Researcher: The target is a bacterial MIP18 family-like domain-containing protein: MSLPDDTAVLNALSEVIDPEMGVNIVDLGLIYGIERTERGLTVRMTMTSPACPMGAIIEEDVLAELHHLVPGAELAVELVWEPAWTPERMSDKARYILGWEGTA

The starting nanobody is: EVQLVESGGGLVQAGGSLRLSCAASGFAVRNHPMTWYRQAPGKEREWVAAINLKGGTGYADSVKGRFTISRDNSKNTVYLQMNSLKPEDTAVYYCNVVYQPEGQRAREYWGQGTQVTVSS

A model of the two together, with the target as the first chain:
Amino acid sequence: MSLPDDTAVLNALSEVIDPEMGVNIVDLGLIYGIERTERGLTVRMTMTSPACPMGAIIEEDVLAELHHLVPGAELAVELVWEPAWTPERMSDKARYILGWEGTA
Amino acid sequence: EVQLVESGGGLVQAGGSLRLSCAASGFAVRNHPMTWYRQAPGKEREWVAAINLKGGTGYADSVKGRFTISRDNSKNTVYLQMNSLKPEDTAVYYCNVVYQPEGQRAREYWGQGTQVTVSS
Repeated sequence: MSLPDDTAVLNALSEVIDPEMGVNIVDLGLIYGIERTERGLTVRMTMTSPACPMGAIIEEDVLAELHHLVPGAELAVELVWEPAWTPERMSDKARYILGWEGTA
Repeated sequence: EVQLVESGGGLVQAGGSLRLSCAASGFAVRNHPMTWYRQAPGKEREWVAAINLKGGTGYADSVKGRFTISRDNSKNTVYLQMNSLKPEDTAVYYCNVVYQPEGQRAREYWGQGTQVTVSS
């Protein structure tokens, strides 16, 4: 079947909350890309740090949202660390919610 | 159970003012960042304002200087004071919170919204 476009995927992923930050992973800027394969979708994403204790929970939640969106597709999460996440990747809304003033 | 109820919308002429209220139950507004969004017909919902735990506030560029978000912890209510209203502000306004019930995943909670209509 046809796979959802990037907007549909990002809207679904906005349901996934980072429980330490209290902000959804799309507003945190954790989604680096969405790759389509002949077999399904791979979401390329990162975490706020490699030591993030919530990584497995967030990945589980991402896969659950993707399964809901595209039942029957092959679905994967690829954790990437390059480029490293920085607070500049957050939306303005996320920065205000978290009280992030920005450094430059 | 977490519940948000918006009120205070209505019809107002351009240049006028309205104050929206978001009454919260099931949690204390002092303990959570609170946000306002709006959605005009045929458009995507857009962020309007946020108030964080320390009382710091942030606004979308389209409303800066005209809208003020505030919180009254004793009434468990968040407000959006809207001044110098423009027809472009016509939308349903929603308040929103991220809340994590014990033993559950964190989720966004939304009210049903309140209609604001600004006539030219």

Modeller: The structures and the effect of every replacement are computed predictions, not measurements.

Researcher: Numbering each chain sequentially, what does Y59→L/R105→Y do to the nanobody?

Modeller: Y59 in CDR2 grazes target Y96, while R105 in CDR3 lies against target I57 and forms salt bridges with target E60 and D61. The candidate scores far below the starting design and has no reliable placement. Tyrosine cannot supply arginine's positive charge, which may matter, but either replacement could be responsible.

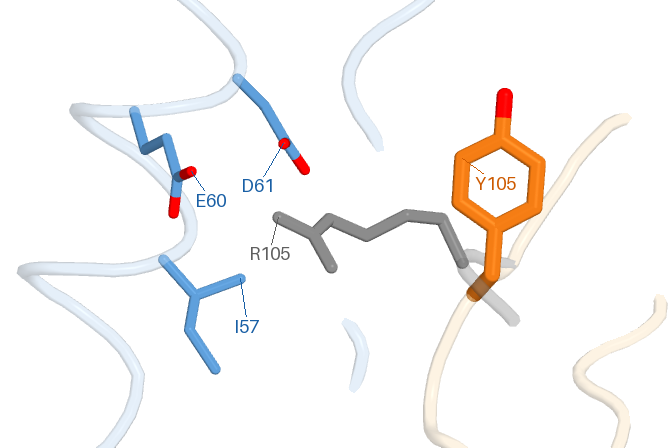
R105→Y is overlaid on the earlier design's pose, with the old side chain gray, the new one orange and target I57, E60 and D61 blue. Dashes in these pictures mark polar contacts in a single prediction; some don't hold up in repeat predictions, and the text doesn't count them.

Researcher: What about E108→W?

Modeller: E108 in CDR3 makes only glancing contact with target I17. Predicted affinity falls sharply, and the binding arrangement becomes uncertain. The bulky indole may not fit at this edge of the interface.

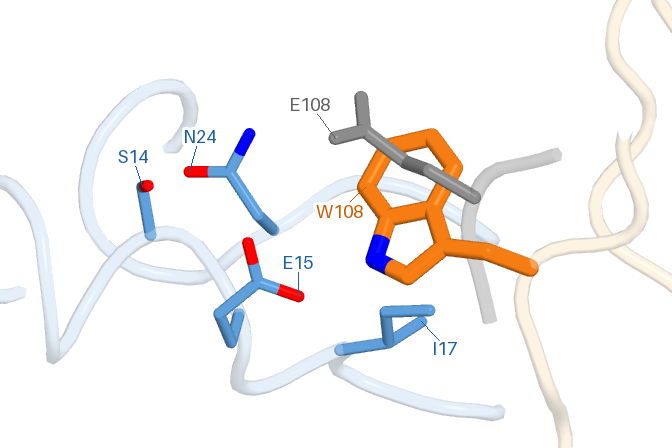
E108→W is shown with target S14, E15, I17 and N24.

Researcher: How does N52→L fare?

Modeller: N52 in CDR2 hydrogen bonds to the backbone of target Y96 and rests against target I97. This candidate scores far below the start, with no dependable pose. Leucine is similar in size, but its side chain cannot hydrogen bond, suggesting that the polar amide matters.

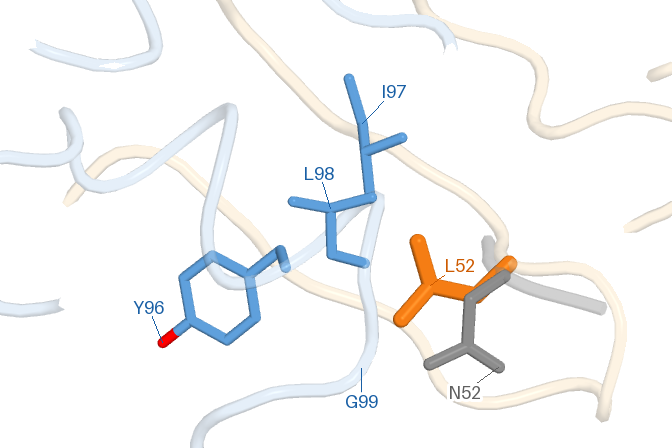
N52→L is shown with target Y96, I97, L98 and G99.

Researcher: And R105→H/R107→P?

Modeller: R105 pairs with the target's acidic E60 and D61, and R107, also in CDR3, brushes target I17. Predicted affinity drops steeply, leaving no trustworthy contacts to inspect. Histidine is shorter than arginine and mostly neutral, while proline restricts the backbone, so either could unsettle the loop.

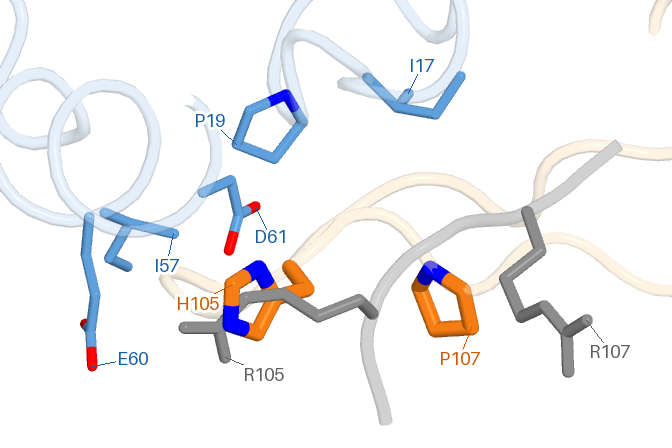
R105→H/R107→P is shown with target I17, P19, I57, E60 and D61.

Researcher: What happens with P33→Y/G58→L?

Modeller: P33 in CDR1 sits against target I97, and G58 in CDR2 just reaches target Y96. The pair scores far below the start, and the nanobody's position is unresolved. Both replacements add bulk near the same target helix, so crowding is plausible.

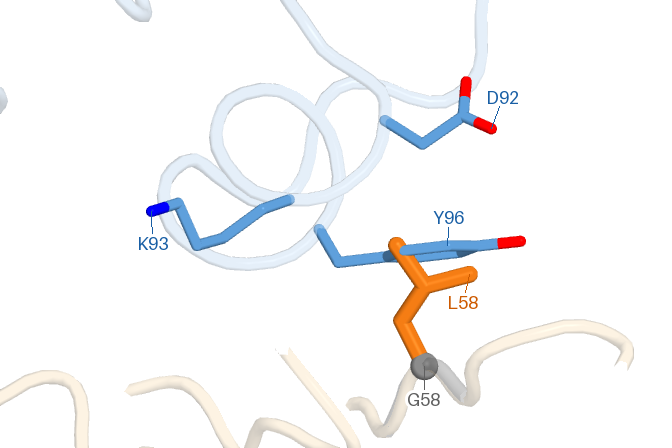
G58→L is overlaid on the earlier design's pose beside target D92, K93 and Y96.

Researcher: What does T35→M/R105→L give?

Modeller: T35 in CDR1 contacts target I97, and R105 spans target I57, E60 and D61. There is a large fall in predicted affinity, with no convincing pose. Methionine may be too long for its space, and leucine cannot form salt bridges, but their effects are not separated here.

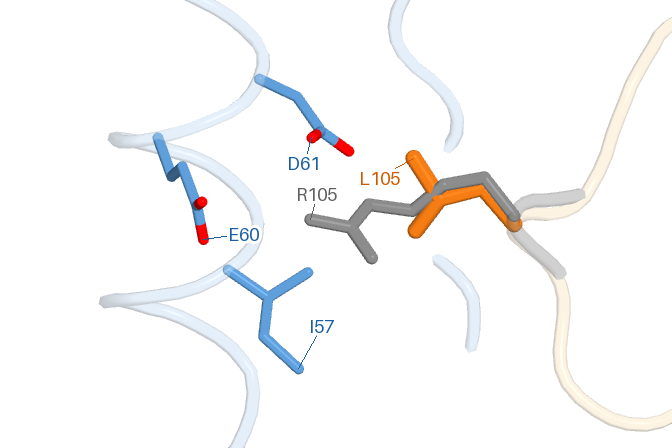
R105→L is overlaid on the earlier design's pose beside target I57, E60 and D61.

Researcher: How about P33→V/G58→Q?

Modeller: P33 meets target I97, while G58 skims target Y96. The candidate scores far below the starting design and cannot be placed reliably. Proline and glycine both have unusual backbone preferences, so losing either might alter the shape presented to the target.

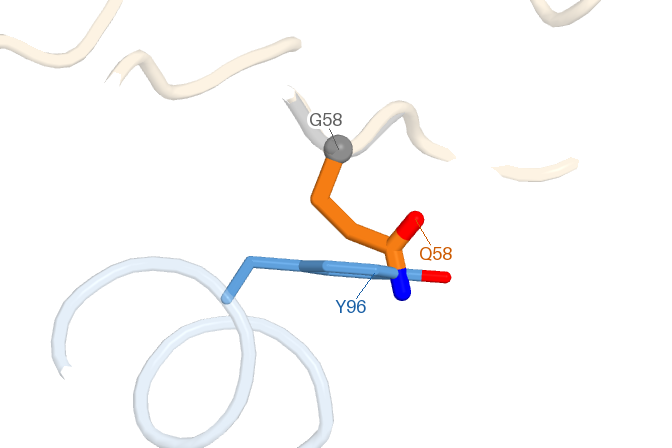
G58→Q is overlaid on the earlier design's pose beside target Y96.

Researcher: What happens with N31→D/A106→P?

Modeller: N31 in CDR1 has no consistent target contact, and A106 in CDR3 touches target I17. Predicted affinity rises, making this the best design so far, and both replacements carry forward. P106 lies against target I17 and P19, and binder V98 gains contact with target I17, while D31 has no steady partner. Proline may fit this nonpolar patch and stiffen the loop, although a contribution from D31 cannot be excluded.

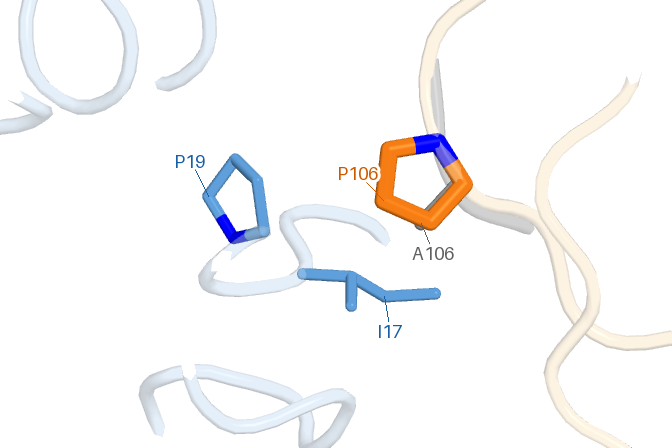
A106→P is shown with target I17 and P19.

Researcher: On that background, what does N52→T/T57→L do?

Modeller: N52 bonds to the target's Y96 backbone and touches its I97, while T57 in CDR2 only grazes that tyrosine. The result scores far below the best design so far, with an uncertain pose. Threonine is polar but may be too short to preserve the hydrogen bond. That would fit the result for N52→L, though L57 could also contribute.

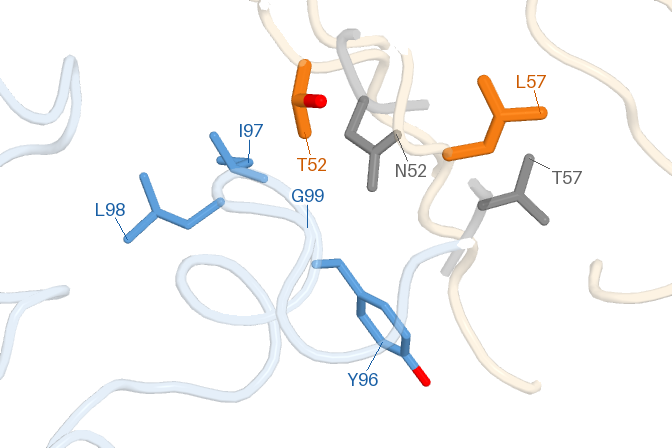
N52→T/T57→L is shown with target Y96, I97, L98 and G99.

Researcher: And A28→T?

Modeller: A28 in CDR1 makes no lasting contact with the target. Predicted affinity is essentially unchanged, and alanine stays. T28 finds no partner either, which probably explains why the replacement matters so little.

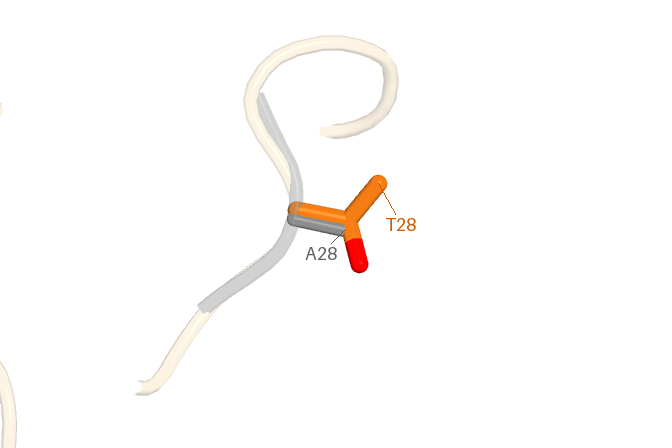
A28→T is shown with no target residue close enough to draw.

Researcher: What does R105→L do by itself?

Modeller: R105 rests against target I57 and D61 and forms salt bridges with target E60 and D61. This candidate scores below the best design so far. Leucine keeps the I57 contact but loses the acidic partners, suggesting that nonpolar contact does only part of arginine's job. The fall is smaller than with T35→M/R105→L, although the backgrounds also differ.

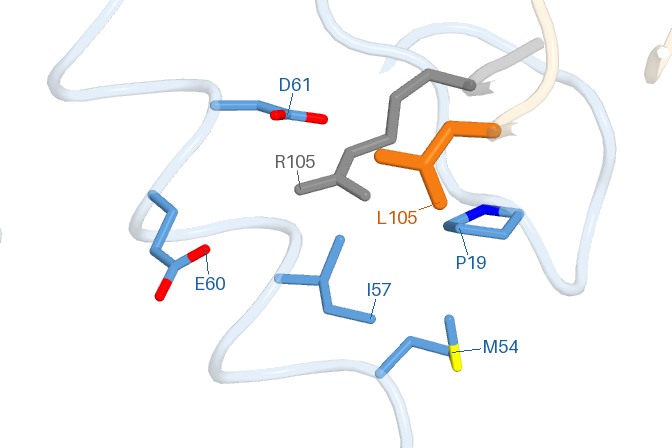
R105→L is shown with target P19, M54, I57, E60 and D61.

Researcher: How does G58→V/P106→Y fare?

Modeller: G58 lightly touches target Y96, and P106 sits against target I17 and P19. Predicted affinity falls a long way, and no clear binding arrangement emerges. Branched valine may strain a backbone suited to glycine, or tyrosine may disrupt the compact fit of proline.

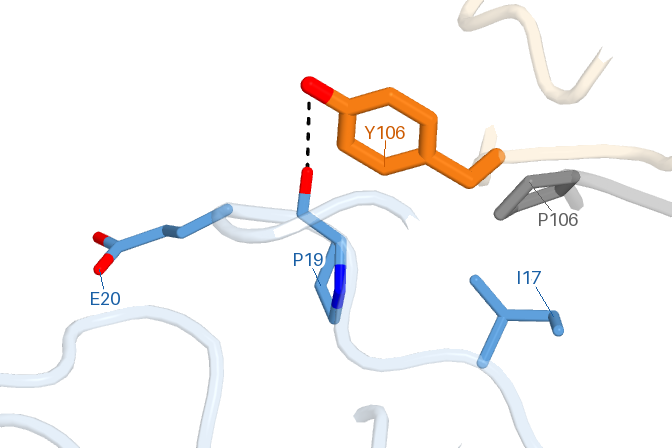
P106→Y is shown with target I17, P19 and E20.

Researcher: And P106→L alone?

Modeller: Again the proline starts against target I17 and P19. The candidate scores far below the best design so far, even though leucine touches both residues. Binder E108 now contacts target I17 and lies near the like-charged target E15. Proline's value may therefore lie in shaping the loop, beyond providing a nonpolar surface.

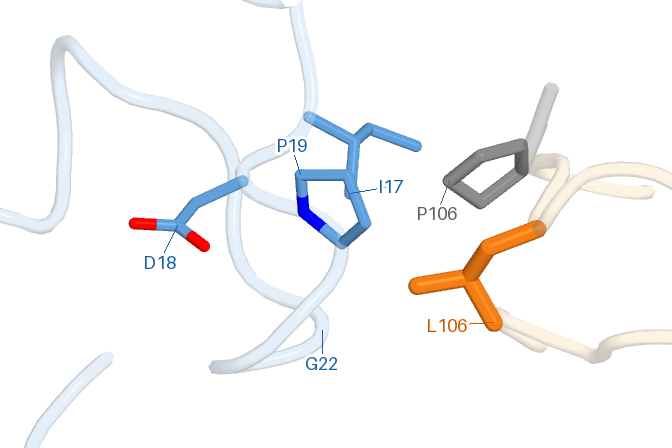
P106→L is shown with target I17, D18, P19 and G22.

Researcher: What about T57→I?

Modeller: T57 has only marginal contact with target Y96. Predicted affinity falls, so threonine stays. Isoleucine makes the same faint contact, which leaves the loss unexplained.

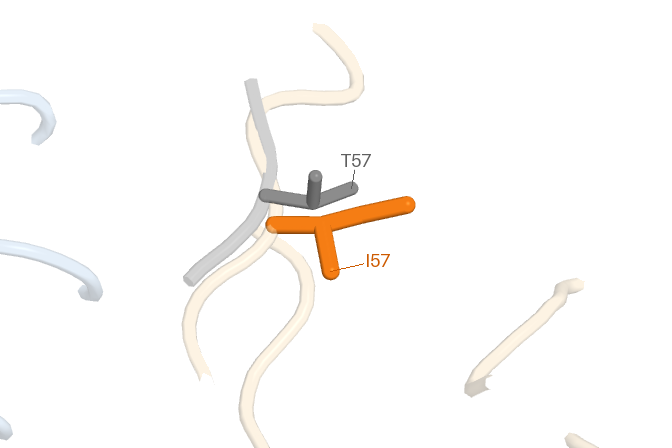
T57→I is shown with no target residue near enough to draw.

Researcher: What does P33→R give?

Modeller: P33 nestles against target I97. With arginine, the candidate scores far below the best design so far and lacks a reliable pose. A long, charged side chain probably suits this nonpolar spot poorly. Since the candidates containing tyrosine or valine here also fall, proline's particular shape may be important.

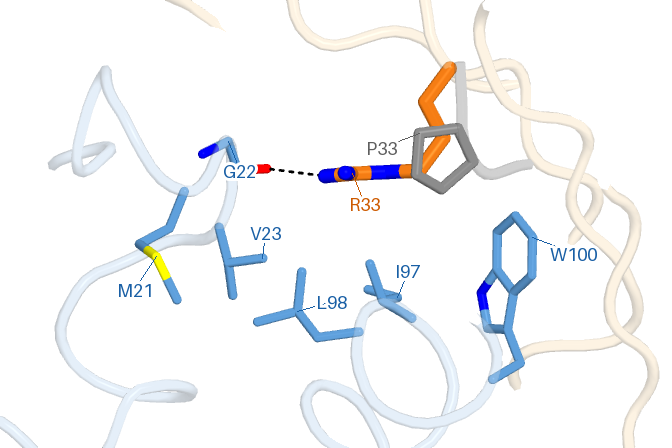
P33→R is shown with target M21, G22, V23, I97, L98 and W100.

Researcher: How about T35→G?

Modeller: T35 also lies against target I97. Predicted affinity drops sharply, and the nanobody's placement becomes doubtful. Glycine removes the contacting side chain and may loosen the backbone. Together with the candidate containing methionine, this hints at a need for a small side chain that fills the space.

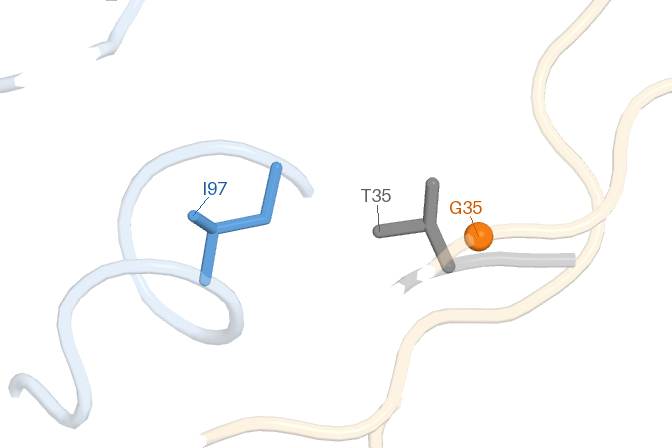
T35→G is shown with target I97.

Researcher: What happens with G58→Y/Y59→F?

Modeller: Both original residues just brush target Y96. The pair scores far below the best design so far, without a dependable pose. Adding a ring at 58 is a bigger chemical change than removing a hydroxyl at 59, but these faint contacts do not establish the cause.

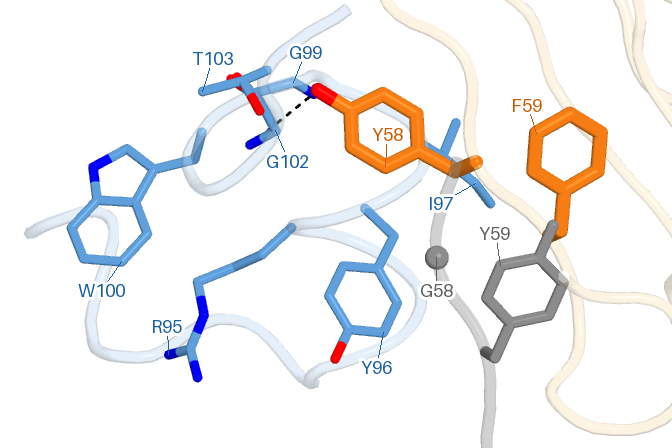
G58→Y/Y59→F is shown with target residues including R95, Y96, I97 and W100.

Researcher: And P101→Y?

Modeller: P101 in CDR3 has no persistent target contact. The candidate scores above the best design so far and takes its place, so Y101 carries forward. Tyrosine has no steady partner either, so contacts do not explain the gain. A change in the loop's preferred shape is one possibility.

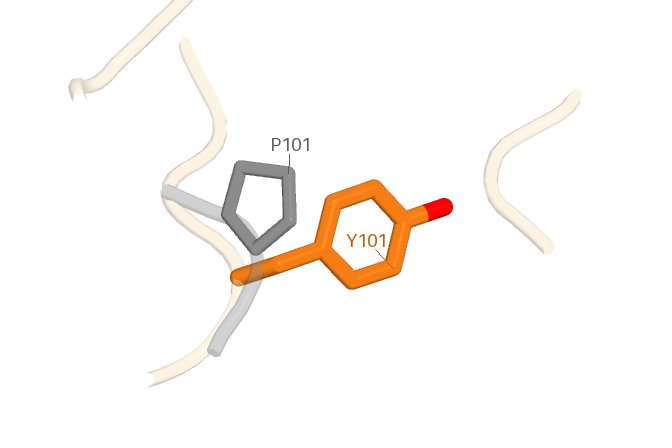
P101→Y is shown with no target residue close enough to draw.

Researcher: What does K54→E/E108→D do?

Modeller: K54 in CDR2 has no regular target partner, while E108 in this design lies near target E15, another negative residue. Predicted affinity rises, and both replacements are kept. E54 makes no steady contact, and D108 remains near target E15. The shorter aspartate might ease repulsion, or the charge reversal at 54 might act at a distance, but neither can be credited alone.

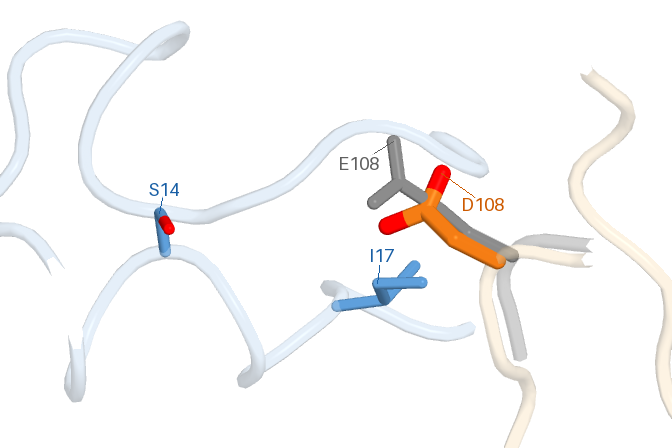
E108→D is shown with target S14 and I17.

Researcher: Which design is best overall?

Modeller: The one carrying N31→D/K54→E/P101→Y/A106→P/E108→D. It scores far above the start, with moderate confidence in its predicted interface.

Its sequence is: EVQLVESGGGLVQAGGSLRLSCAASGFAVRDHPMTWYRQAPGKEREWVAAINLEGGTGYADSVKGRFTISRDNSKNTVYLQMNSLKPEDTAVYYCNVVYQYEGQRPRDYWGQGTQVTVSS

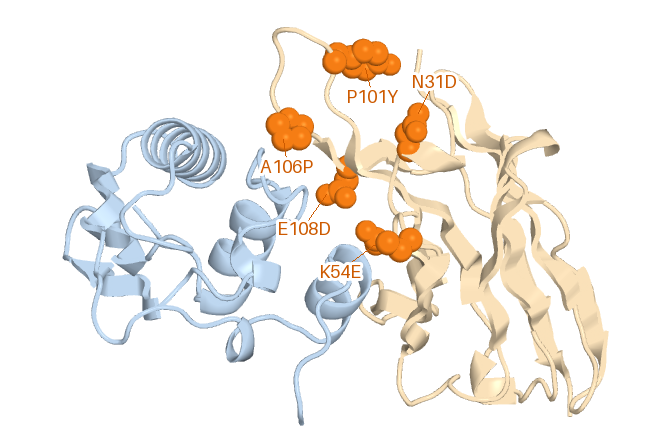
The whole final complex shows the target in pale blue and the binder in pale orange, with side chains that differ from the start as orange spheres.

Researcher: What does this target want from a binder?

Modeller: The predictions favor a close fit around the target helix bearing K93, Y96 and I97. On the binder, that means compact P33 and T35 against target I97, and the N52 amide bonding to the target's Y96 backbone. The framework aromatics also take part, although no replacement tests them: Y37 hydrogen bonds to target K93, and W47 lies against target K93 and Y96.

In CDR3, they favor a long, positive arginine at 105, reaching across target I57 to E60 and D61. Proline is preferred at 106, against target I17 and P19, with the binder's nonpolar V98 touching target I17 and G22. Binder Y101 is favored without a steady contact, while D31, E54 and D108 are supported only as members of pairs.

The predictions argue against losing the charge at binder position 105, the hydrogen bond at 52, the side chain at 35 or the prolines at 33 and 106. They also discourage tryptophan at 108 and isoleucine at 57. Every candidate replacing G58 scores far lower, though always alongside another replacement, so keeping glycine is the cautious choice. Even a position that hardly reaches this target may have little tolerance for a larger side chain.